# Antibody substitutions against a DUF2769 protein

The antibody Fv studied here covers a mostly helical surface, rich in methionine and lysine, on a bacterial DUF2769 domain-containing protein. All structures and outcomes are computed, not measured in the laboratory.

Target: MAVKPIPFNTETVMKCQCTKCPVQADSACVKGKMSGMKAAMMKNPLQKEDVPGMYCSTGRATCGDTDFSKMCICMTCPIWEEYKLAEGKPMGYFCRDGASM

Starting antibody: VH: EVQLVESGGGLVQPGRSLRLSCTASGFTIGSYFMDWVRQAPGKGLEWVAEIATDFFGSHTEYAESVKGRFTISRDDSKSIVYLQMNSLRTEDTALYYCTRELLILLLTPHSVVMDVWGKGTTVTVSS VL: DIQMTQSPSSVSASVGDRVTITCRASQSIGSYLNWYQQKPGKAPKLLIYKASKLQSGVPSRFSGSGSGTDFTLTISSLQPEDFASYFCQQISIAPTTFGGGTKVEME

In silico complex, binder last:
């Protein structure tokens, strides 16, 4: 495989920029997950259902009230460069289209 | 040097408002959880409010005793955390501390500490 | 909310004494407990986190133990600068809550 697998762990979650993404900015579902993030980060292992991010690793968002008409910022994320996401599919909007392959 | 300095306390009548300020130096306030914790005379510490890091979308949380009356906010450019206190009650009388929360992520399970505190500012709510 | 019961509320001790302070949680909090020191007119200072881990710069005469509901802070040989109030804090279940404090004062 040319694309390095993207782990789902504390290190990668802390690099993730999805929490700042305009796509999620007005979602009440995402805000609910954000309020629980401190508790979620204390779990071992982390539960992907608790984290409103890392969709490039875990697949489509489960929050249904995001706005995909807004600008995707995936290419500004440290994970994009580190894991060479430009070489895979999709080319952004992992929250809509699923994990990087 | 990392430092927190609270100001804006005073004597007010019930039903009035006050705005507390917490001026931070030596660190970027948006990179940490910032909290208000209070201590009523002769009592223990009580957590009041929290504003999350920029990473967590600057989400706010409140103790049930103050929800709907108090608002925490932050001005990153001035390095100030605010606590707007409306509809004050006599039971809000306390020494109010500003604190920095550090999320310790070295090993699992992770933990949280309040690693920097100010000296506090006194709020007295009295008729 | 988790109730933190701290005892004793005060203790009189002499330099060199071993001092033991306890906190009891109303339900299990695992090891998610911190200890703080506060001197009059000063800001609180973190001593111990995660029940037993010593914060950087804190003297080794301080130690913490316990898990679940019962926790202990021990000062093995009290020094003059240790006369202060001590507080526990649970961070397992929101909202975070604190013990009522223990004042350690000179005999």

Numbering is sequential along each chain. Antibody residues are marked heavy-chain or light-chain; unmarked residues belong to the target. Each design is made from the best so far, the parent, and its substitutions carry forward only if it becomes the new parent.

## 1. Heavy-chain P109S

Heavy-chain Pro109, in CDR-H3, grazes Met42. Is predicted binding tighter, looser or the same with serine?

About the same. Serine brushes Met42 and Asn44, while heavy-chain Leu105 leaves Met14. The parent stays.

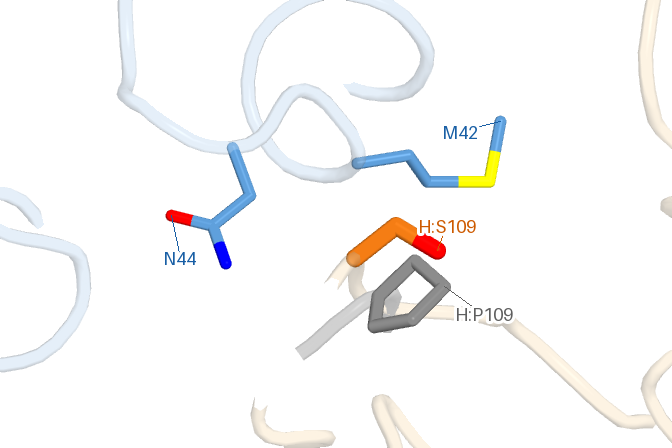
Heavy-chain P109S beside Met42 and Asn44, with the old side chain gray, the new one orange and target residues blue. In every panel, a dashed line is a polar contact in that particular model; only those that persist from model to model count as bonds in the text.

## 2. Heavy-chain T108H, light-chain Y32W

Heavy-chain Thr108 just reaches Asn44, and light-chain Tyr32 rests against Met42. Is binding gained or reduced with this pair?

Neither; predicted binding is roughly unchanged. The complex cannot be modelled reliably, so contacts offer no explanation.

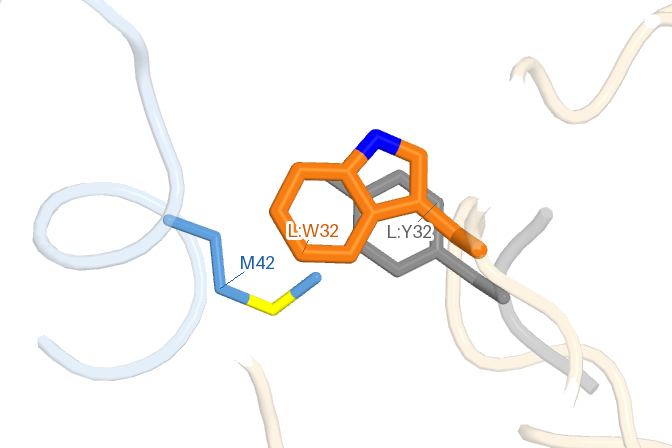
Light-chain Y32W beside Met42.

## 3. Heavy-chain T53P and F55N

In CDR-H2, heavy-chain Thr53 makes no consistent contact, while heavy-chain Phe55 lies against Val13 and Met14, its backbone hydrogen-bonded to Thr19. Is this design an improvement or a regression?

A predicted improvement, and the new parent. Asparagine keeps the Thr19 bond and adds one to Met14's backbone. Heavy-chain Phe56 replaces heavy-chain Leu105 against Met14. An amide may suit the exposed backbone, and proline may stiffen the loop, but their contributions cannot be separated.

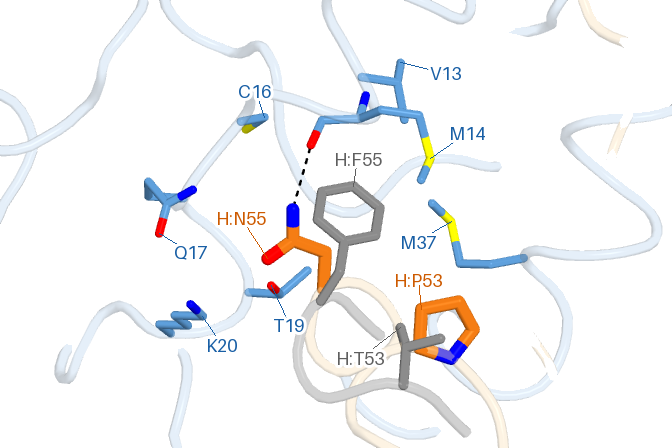
Heavy-chain F55N and T53P with Val13, Met14 and Thr19.

## 4. Heavy-chain P109S

In this parent, heavy-chain Pro109 has no lasting target contact. Where does the serine design land now?

Above the parent in predicted binding, so it is carried forward. Serine again brushes Met42 and Asn44, but now heavy-chain His110 settles against both. Removing proline may let CDR-H3 adjust, a benefit that apparently depends on the surrounding sequence.

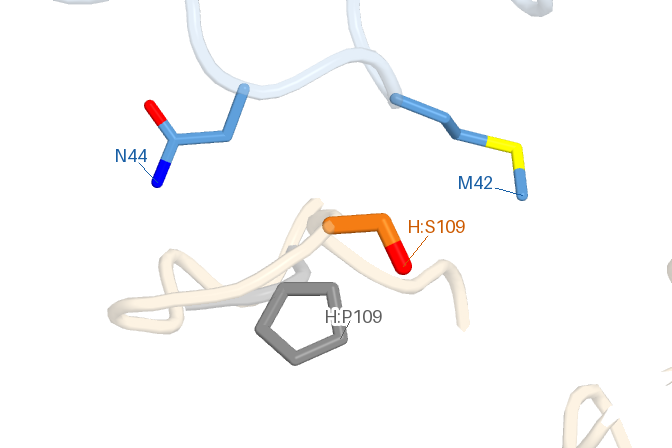
Heavy-chain P109S with Met42 and Asn44.

## 5. Light-chain I91W

Light-chain Ile91, in CDR-L3, only skims Met42. Would tryptophan likely compromise the antibody's hold?

Yes, the predicted loss is large. Tryptophan meets Met42, but heavy-chain Asp54 loses its Lys20 salt bridge, heavy-chain His110 leaves Asn44, and heavy-chain Val112 leaves Lys38. The bulky ring probably disturbs the wider fit.

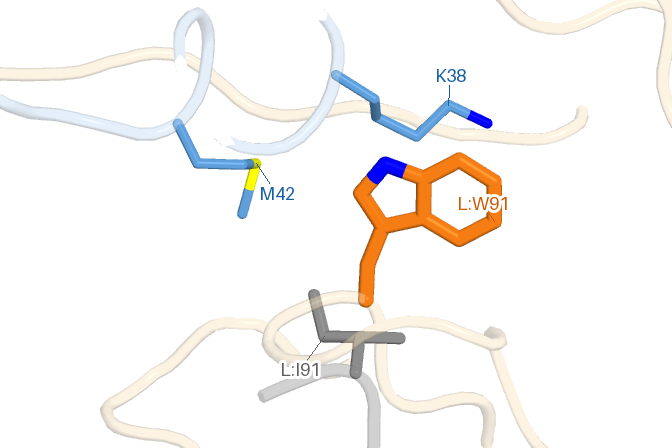
Light-chain I91W with Lys38 and Met42.

## 6. Heavy-chain N55T, E101W and H110Y

Heavy-chain Asn55 bonds to Met14 and Thr19, heavy-chain Glu101 salt-bridges Lys38, and heavy-chain His110 contacts Met42 and Asn44. What is the verdict: tighter, looser or the same?

Far looser, by prediction, with no dependable structure. Removing a charge partner of Lys38 is a plausible cause, though any of the three could contribute.

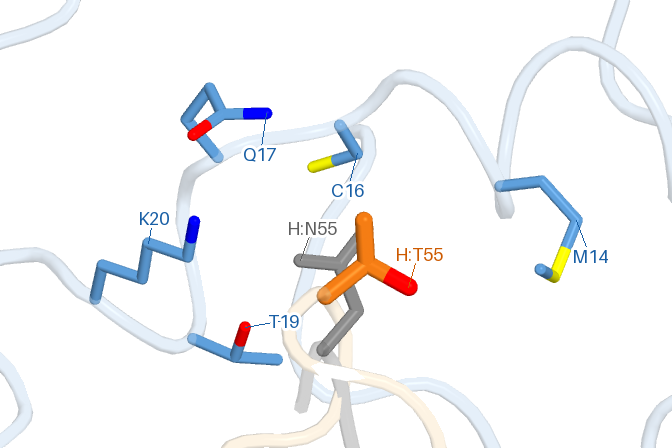
Heavy-chain N55T with Met14, Cys16 and Thr19.

## 7. Heavy-chain F56Y, light-chain Y32A

Heavy-chain Phe56 nestles among Met14, Met37 and Met41; light-chain Tyr32 covers Met42. Is binding gained or reduced?

Predicted binding is reduced. The new tyrosine misses Met14, and alanine falls short of Met42. Either loss of nonpolar contact could be responsible.

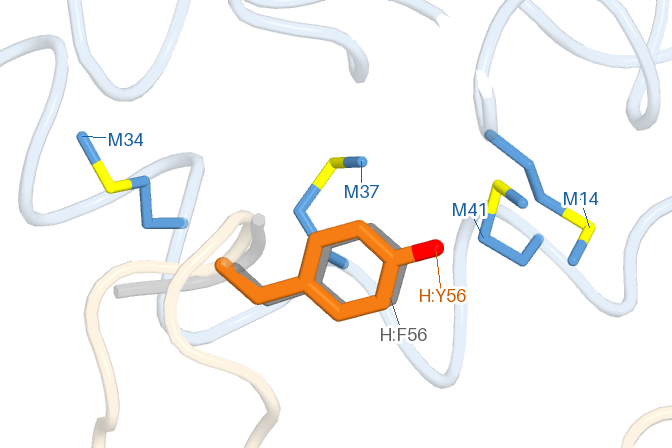
Heavy-chain F56Y among Met14, Met34, Met37 and Met41.

## 8. Heavy-chain N55T and F56I

Heavy-chain Asn55 bonds to Met14's backbone, beside heavy-chain Phe56 and its three methionines. Is replacing both an improvement or a regression?

A predicted regression. Isoleucine keeps all three methionine contacts, while threonine touches Met14 without the hydrogen bond. That lost bond or the missing ring may outweigh new bonds elsewhere to Ser35.

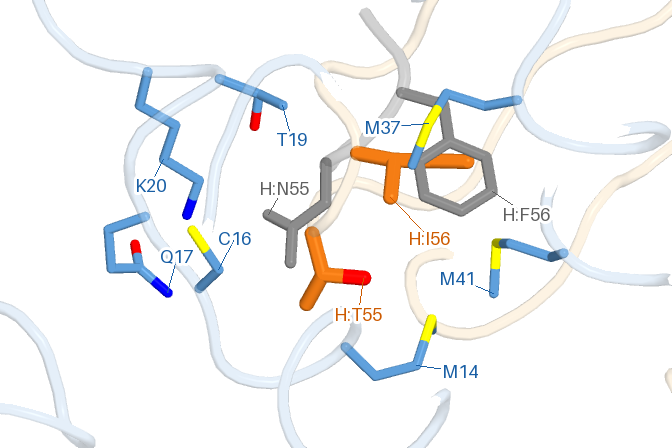
Heavy-chain F56I and N55T with Met14, Thr19, Met37 and Met41.

## 9. Light-chain I91Y

Light-chain Ile91 makes glancing contact with Met42. Where does tyrosine land relative to the parent?

Below it in predicted binding, despite fuller contact with Met42. The contacts do not explain this, but together with tryptophan it suggests that large rings fit poorly here.

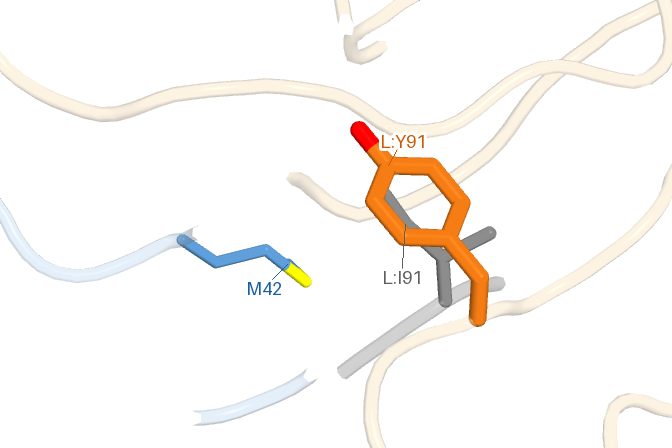
Light-chain I91Y beside Met42.

## 10. Heavy-chain F33Q, L107G and H110Y

Heavy-chain Phe33 lies against Lys38, the backbone of heavy-chain Leu107 bonds to Asn44, and heavy-chain His110 contacts Met42 and Asn44. Would these substitutions compromise the hold?

Yes, a severe weakening is predicted, and no trustworthy pose emerges. Lost aromatic packing or a floppier CDR-H3 might contribute, but neither is tested alone.

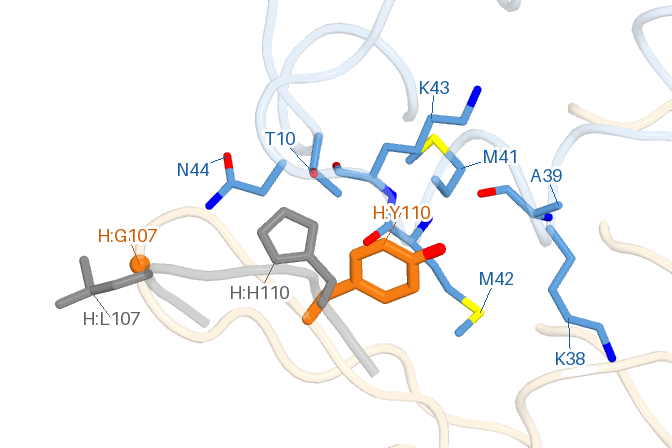
Heavy-chain H110Y and L107G laid onto the parent's pose, near Met42, Lys43 and Asn44.

## 11. Heavy-chain L103Y

Heavy-chain Leu103, in CDR-H3, sits against Met41. Does tyrosine make binding tighter, looser or the same?

Looser, as computed. Tyrosine retains Met41 and bonds to Lys38's backbone, but heavy-chain Val112 leaves Lys38. Accommodating the ring may cost more than the hydrogen bond returns.

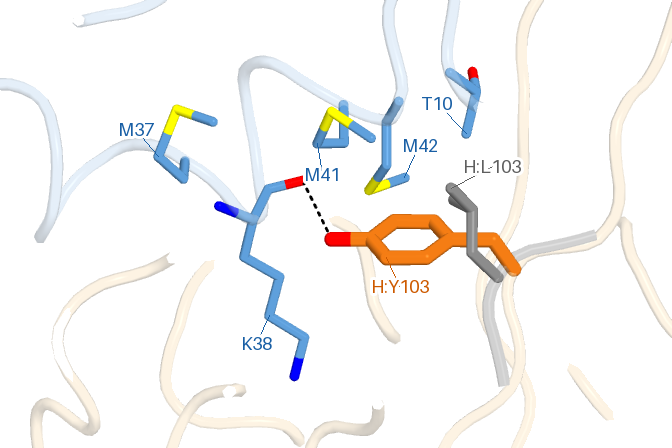
Heavy-chain L103Y with Lys38 and Met41.

## 12. Heavy-chain F33L and E101D, light-chain Y32L

Heavy-chain Phe33 and heavy-chain Glu101 both engage Lys38, while light-chain Tyr32 meets Met42. Is binding gained or reduced?

Greatly reduced, in the prediction. Each replacement keeps its partner, but the antibody shifts, and the heavy chain gives up packing contacts with Thr10, Ser35 and Met42 while making others. The smaller side chains may reach their partners only in a poorer overall arrangement.

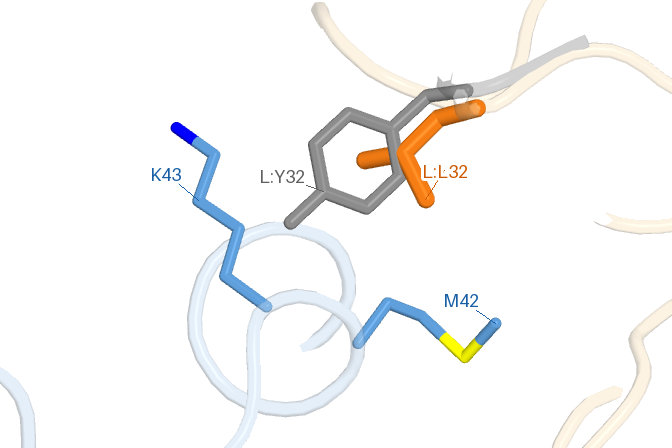
Light-chain Y32L near Met42 and Lys43, with the parent laid onto the new pose.

## 13. Heavy-chain G57D

Heavy-chain Gly57, in CDR-H2, scarcely reaches Met34. Is aspartate an improvement or a regression?

A predicted improvement, giving a new parent. Aspartate leans against Lys20, heavy-chain Asn55 adds a bond to Cys16's backbone, and heavy-chain Phe33 reaches Met41. The aspartate forms no salt bridge, so the benefit may come from a small side chain filling space and settling the loop.

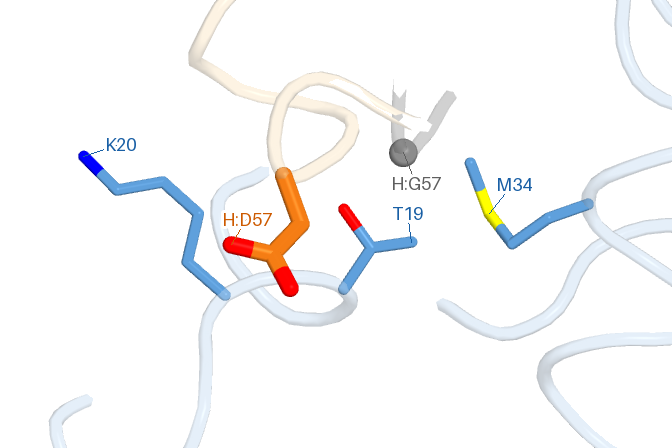
Heavy-chain G57D with Thr19, Lys20 and Met34.

## 14. Heavy-chain F33Y

Heavy-chain Phe33, in CDR-H1, now touches Lys38 and Met41. Where does tyrosine land?

On par in predicted binding, so the parent stays. The ring still meets Lys38, which may matter more than the contacts the design loses with Met41, Cys16 and Thr10.

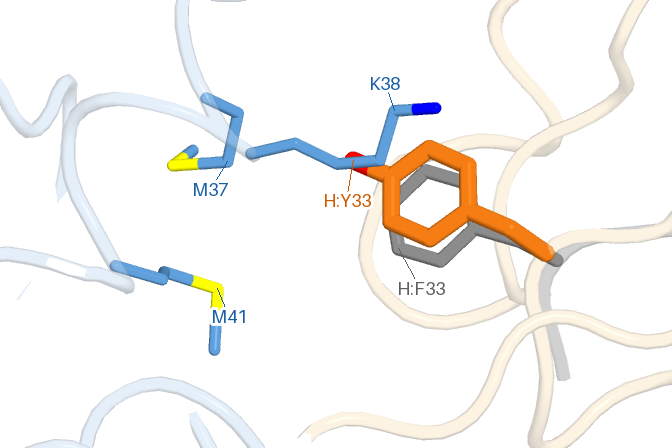
Heavy-chain F33Y with Met37, Lys38 and Met41.

## 15. Heavy-chain F33W, E50D and D57A

Heavy-chain Phe33 touches Lys38 and Met41, heavy-chain Glu50 salt-bridges Lys38, and heavy-chain Asp57 meets Lys20. Would these substitutions compromise the hold?

Unlikely; the hold is predicted to tighten, and this becomes the parent. Tryptophan spans Met37 and Lys38, and the shorter acid keeps the salt bridge. Alanine contacts Thr19 and Lys20, its backbone bonding to Thr19, so charge seems dispensable there. No single substitution can take the credit.

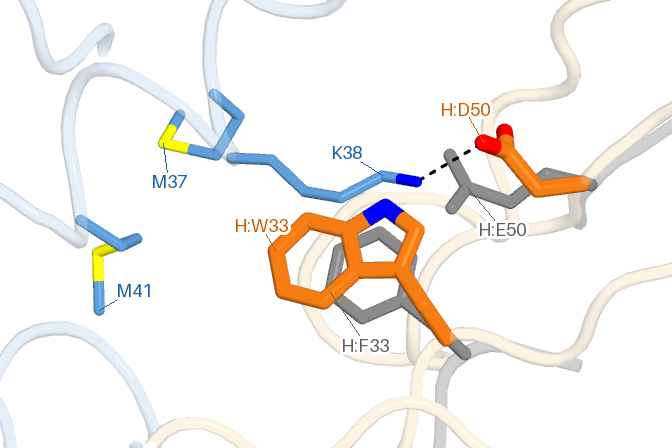
Heavy-chain F33W and E50D with Met37, Lys38 and Met41.

## 16. Heavy-chain S111R, light-chain Y32V

Heavy-chain Ser111 grazes Met42, which light-chain Tyr32 covers. Is the verdict tighter, looser or the same?

Much looser, by prediction. Both Met42 contacts persist, but heavy-chain Trp33 leaves Met37, and heavy-chain Asn55 loses bonds to Val13 and Cys16. Arginine's bulk and charge, or the missing ring, may unsettle distant contacts.

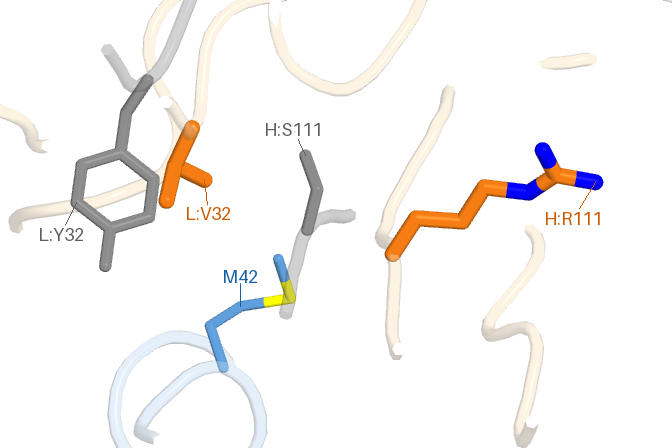
Light-chain Y32V and heavy-chain S111R around Met42.

## 17. Heavy-chain W33D and H110I, light-chain I91Y

Heavy-chain Trp33 covers Met37 and Lys38, heavy-chain His110 contacts Met42 and Asn44, and light-chain Ile91 meets Met42. Is binding gained or reduced?

Predicted binding is sharply reduced. Aspartate salt-bridges Lys38, tyrosine hydrogen-bonds to it, and isoleucine's backbone pairs with Met41 instead of Met42. The added polar contacts seemingly cannot repay the lost packing and altered loop position.

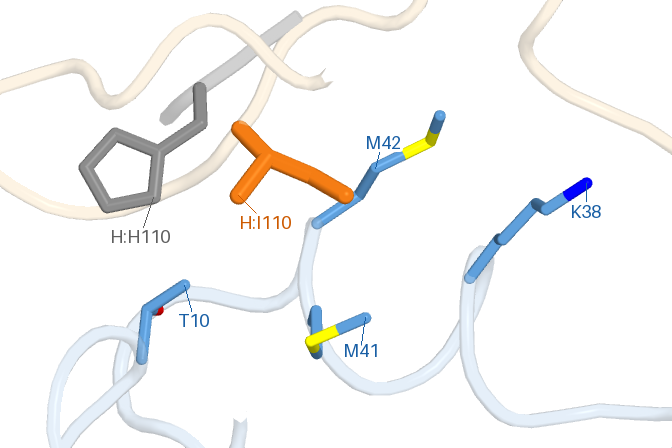
Heavy-chain H110I near Thr10, Met41 and Met42, with the parent laid onto the new pose.

## 18. Heavy-chain W33Y, N55Q and L103M

Heavy-chain Trp33 covers Met37 and Lys38, heavy-chain Asn55 bonds to the backbones of Val13, Met14 and Cys16, and heavy-chain Leu103 touches Met41. Is this design an improvement or a regression?

A predicted regression. Methionine preserves the Met41 contact, but tyrosine misses Met37, and of those three bonds glutamine keeps only the one to Met14. The longer amide or the smaller ring probably fits less well.

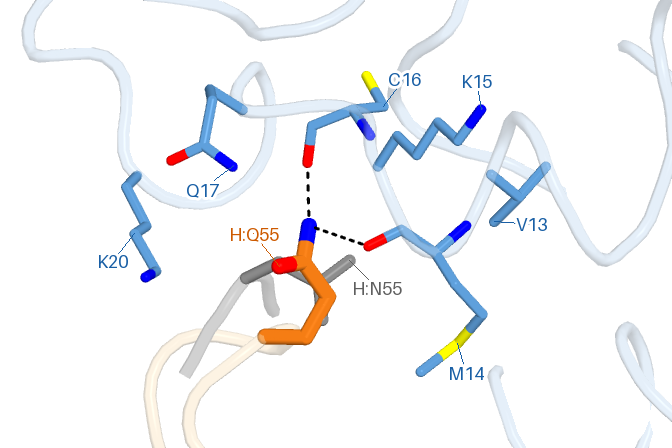
Heavy-chain N55Q with Val13, Met14 and Cys16.

## What the target wants

Design 15 is the best overall, with far better predicted binding than the start. It carries heavy-chain F33W, E50D, T53P, F55N, G57A and P109S.

Final antibody: VH: EVQLVESGGGLVQPGRSLRLSCTASGFTIGSYWMDWVRQAPGKGLEWVADIAPDNFASHTEYAESVKGRFTISRDDSKSIVYLQMNSLRTEDTALYYCTRELLILLLTSHSVVMDVWGKGTTVTVSS VL: DIQMTQSPSSVSASVGDRVTITCRASQSIGSYLNWYQQKPGKAPKLLIYKASKLQSGVPSRFSGSGSGTDFTLTISSLQPEDFASYFCQQISIAPTTFGGGTKVEME

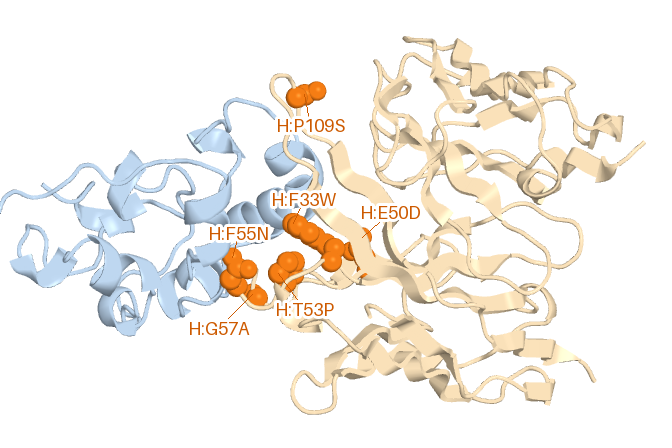
The final complex, with the target pale blue, the antibody pale orange and side chains that differ from the start as orange spheres.

The predictions favor surrounding Lys38 with acids at heavy-chain positions 35, 50 and 101 and an aromatic ring at heavy-chain 33. In CDR-H2, they favor heavy-chain Asn55 for bonding to the backbone of Val13, Met14 and Cys16, heavy-chain Phe56 against the methionine patch, and a small side chain at heavy-chain 57, with heavy-chain Asp54 pairing with Lys20.

Around Met41 and Met42, the favored arrangement uses heavy-chain Leu103, heavy-chain His110, light-chain Tyr32 and light-chain Ile91 for packing. Serine is preferred at heavy-chain 109 in the revised sequence, and the CDR-H3 backbone bonds to Asn44.

The predictions argue against large rings at light-chain 91 and tyrosine at heavy-chain 103. Less certainly, because these substitutions come in groups, they also disfavor shrinking light-chain Tyr32, replacing heavy-chain Asn55 or heavy-chain His110, and removing the ring at heavy-chain 33.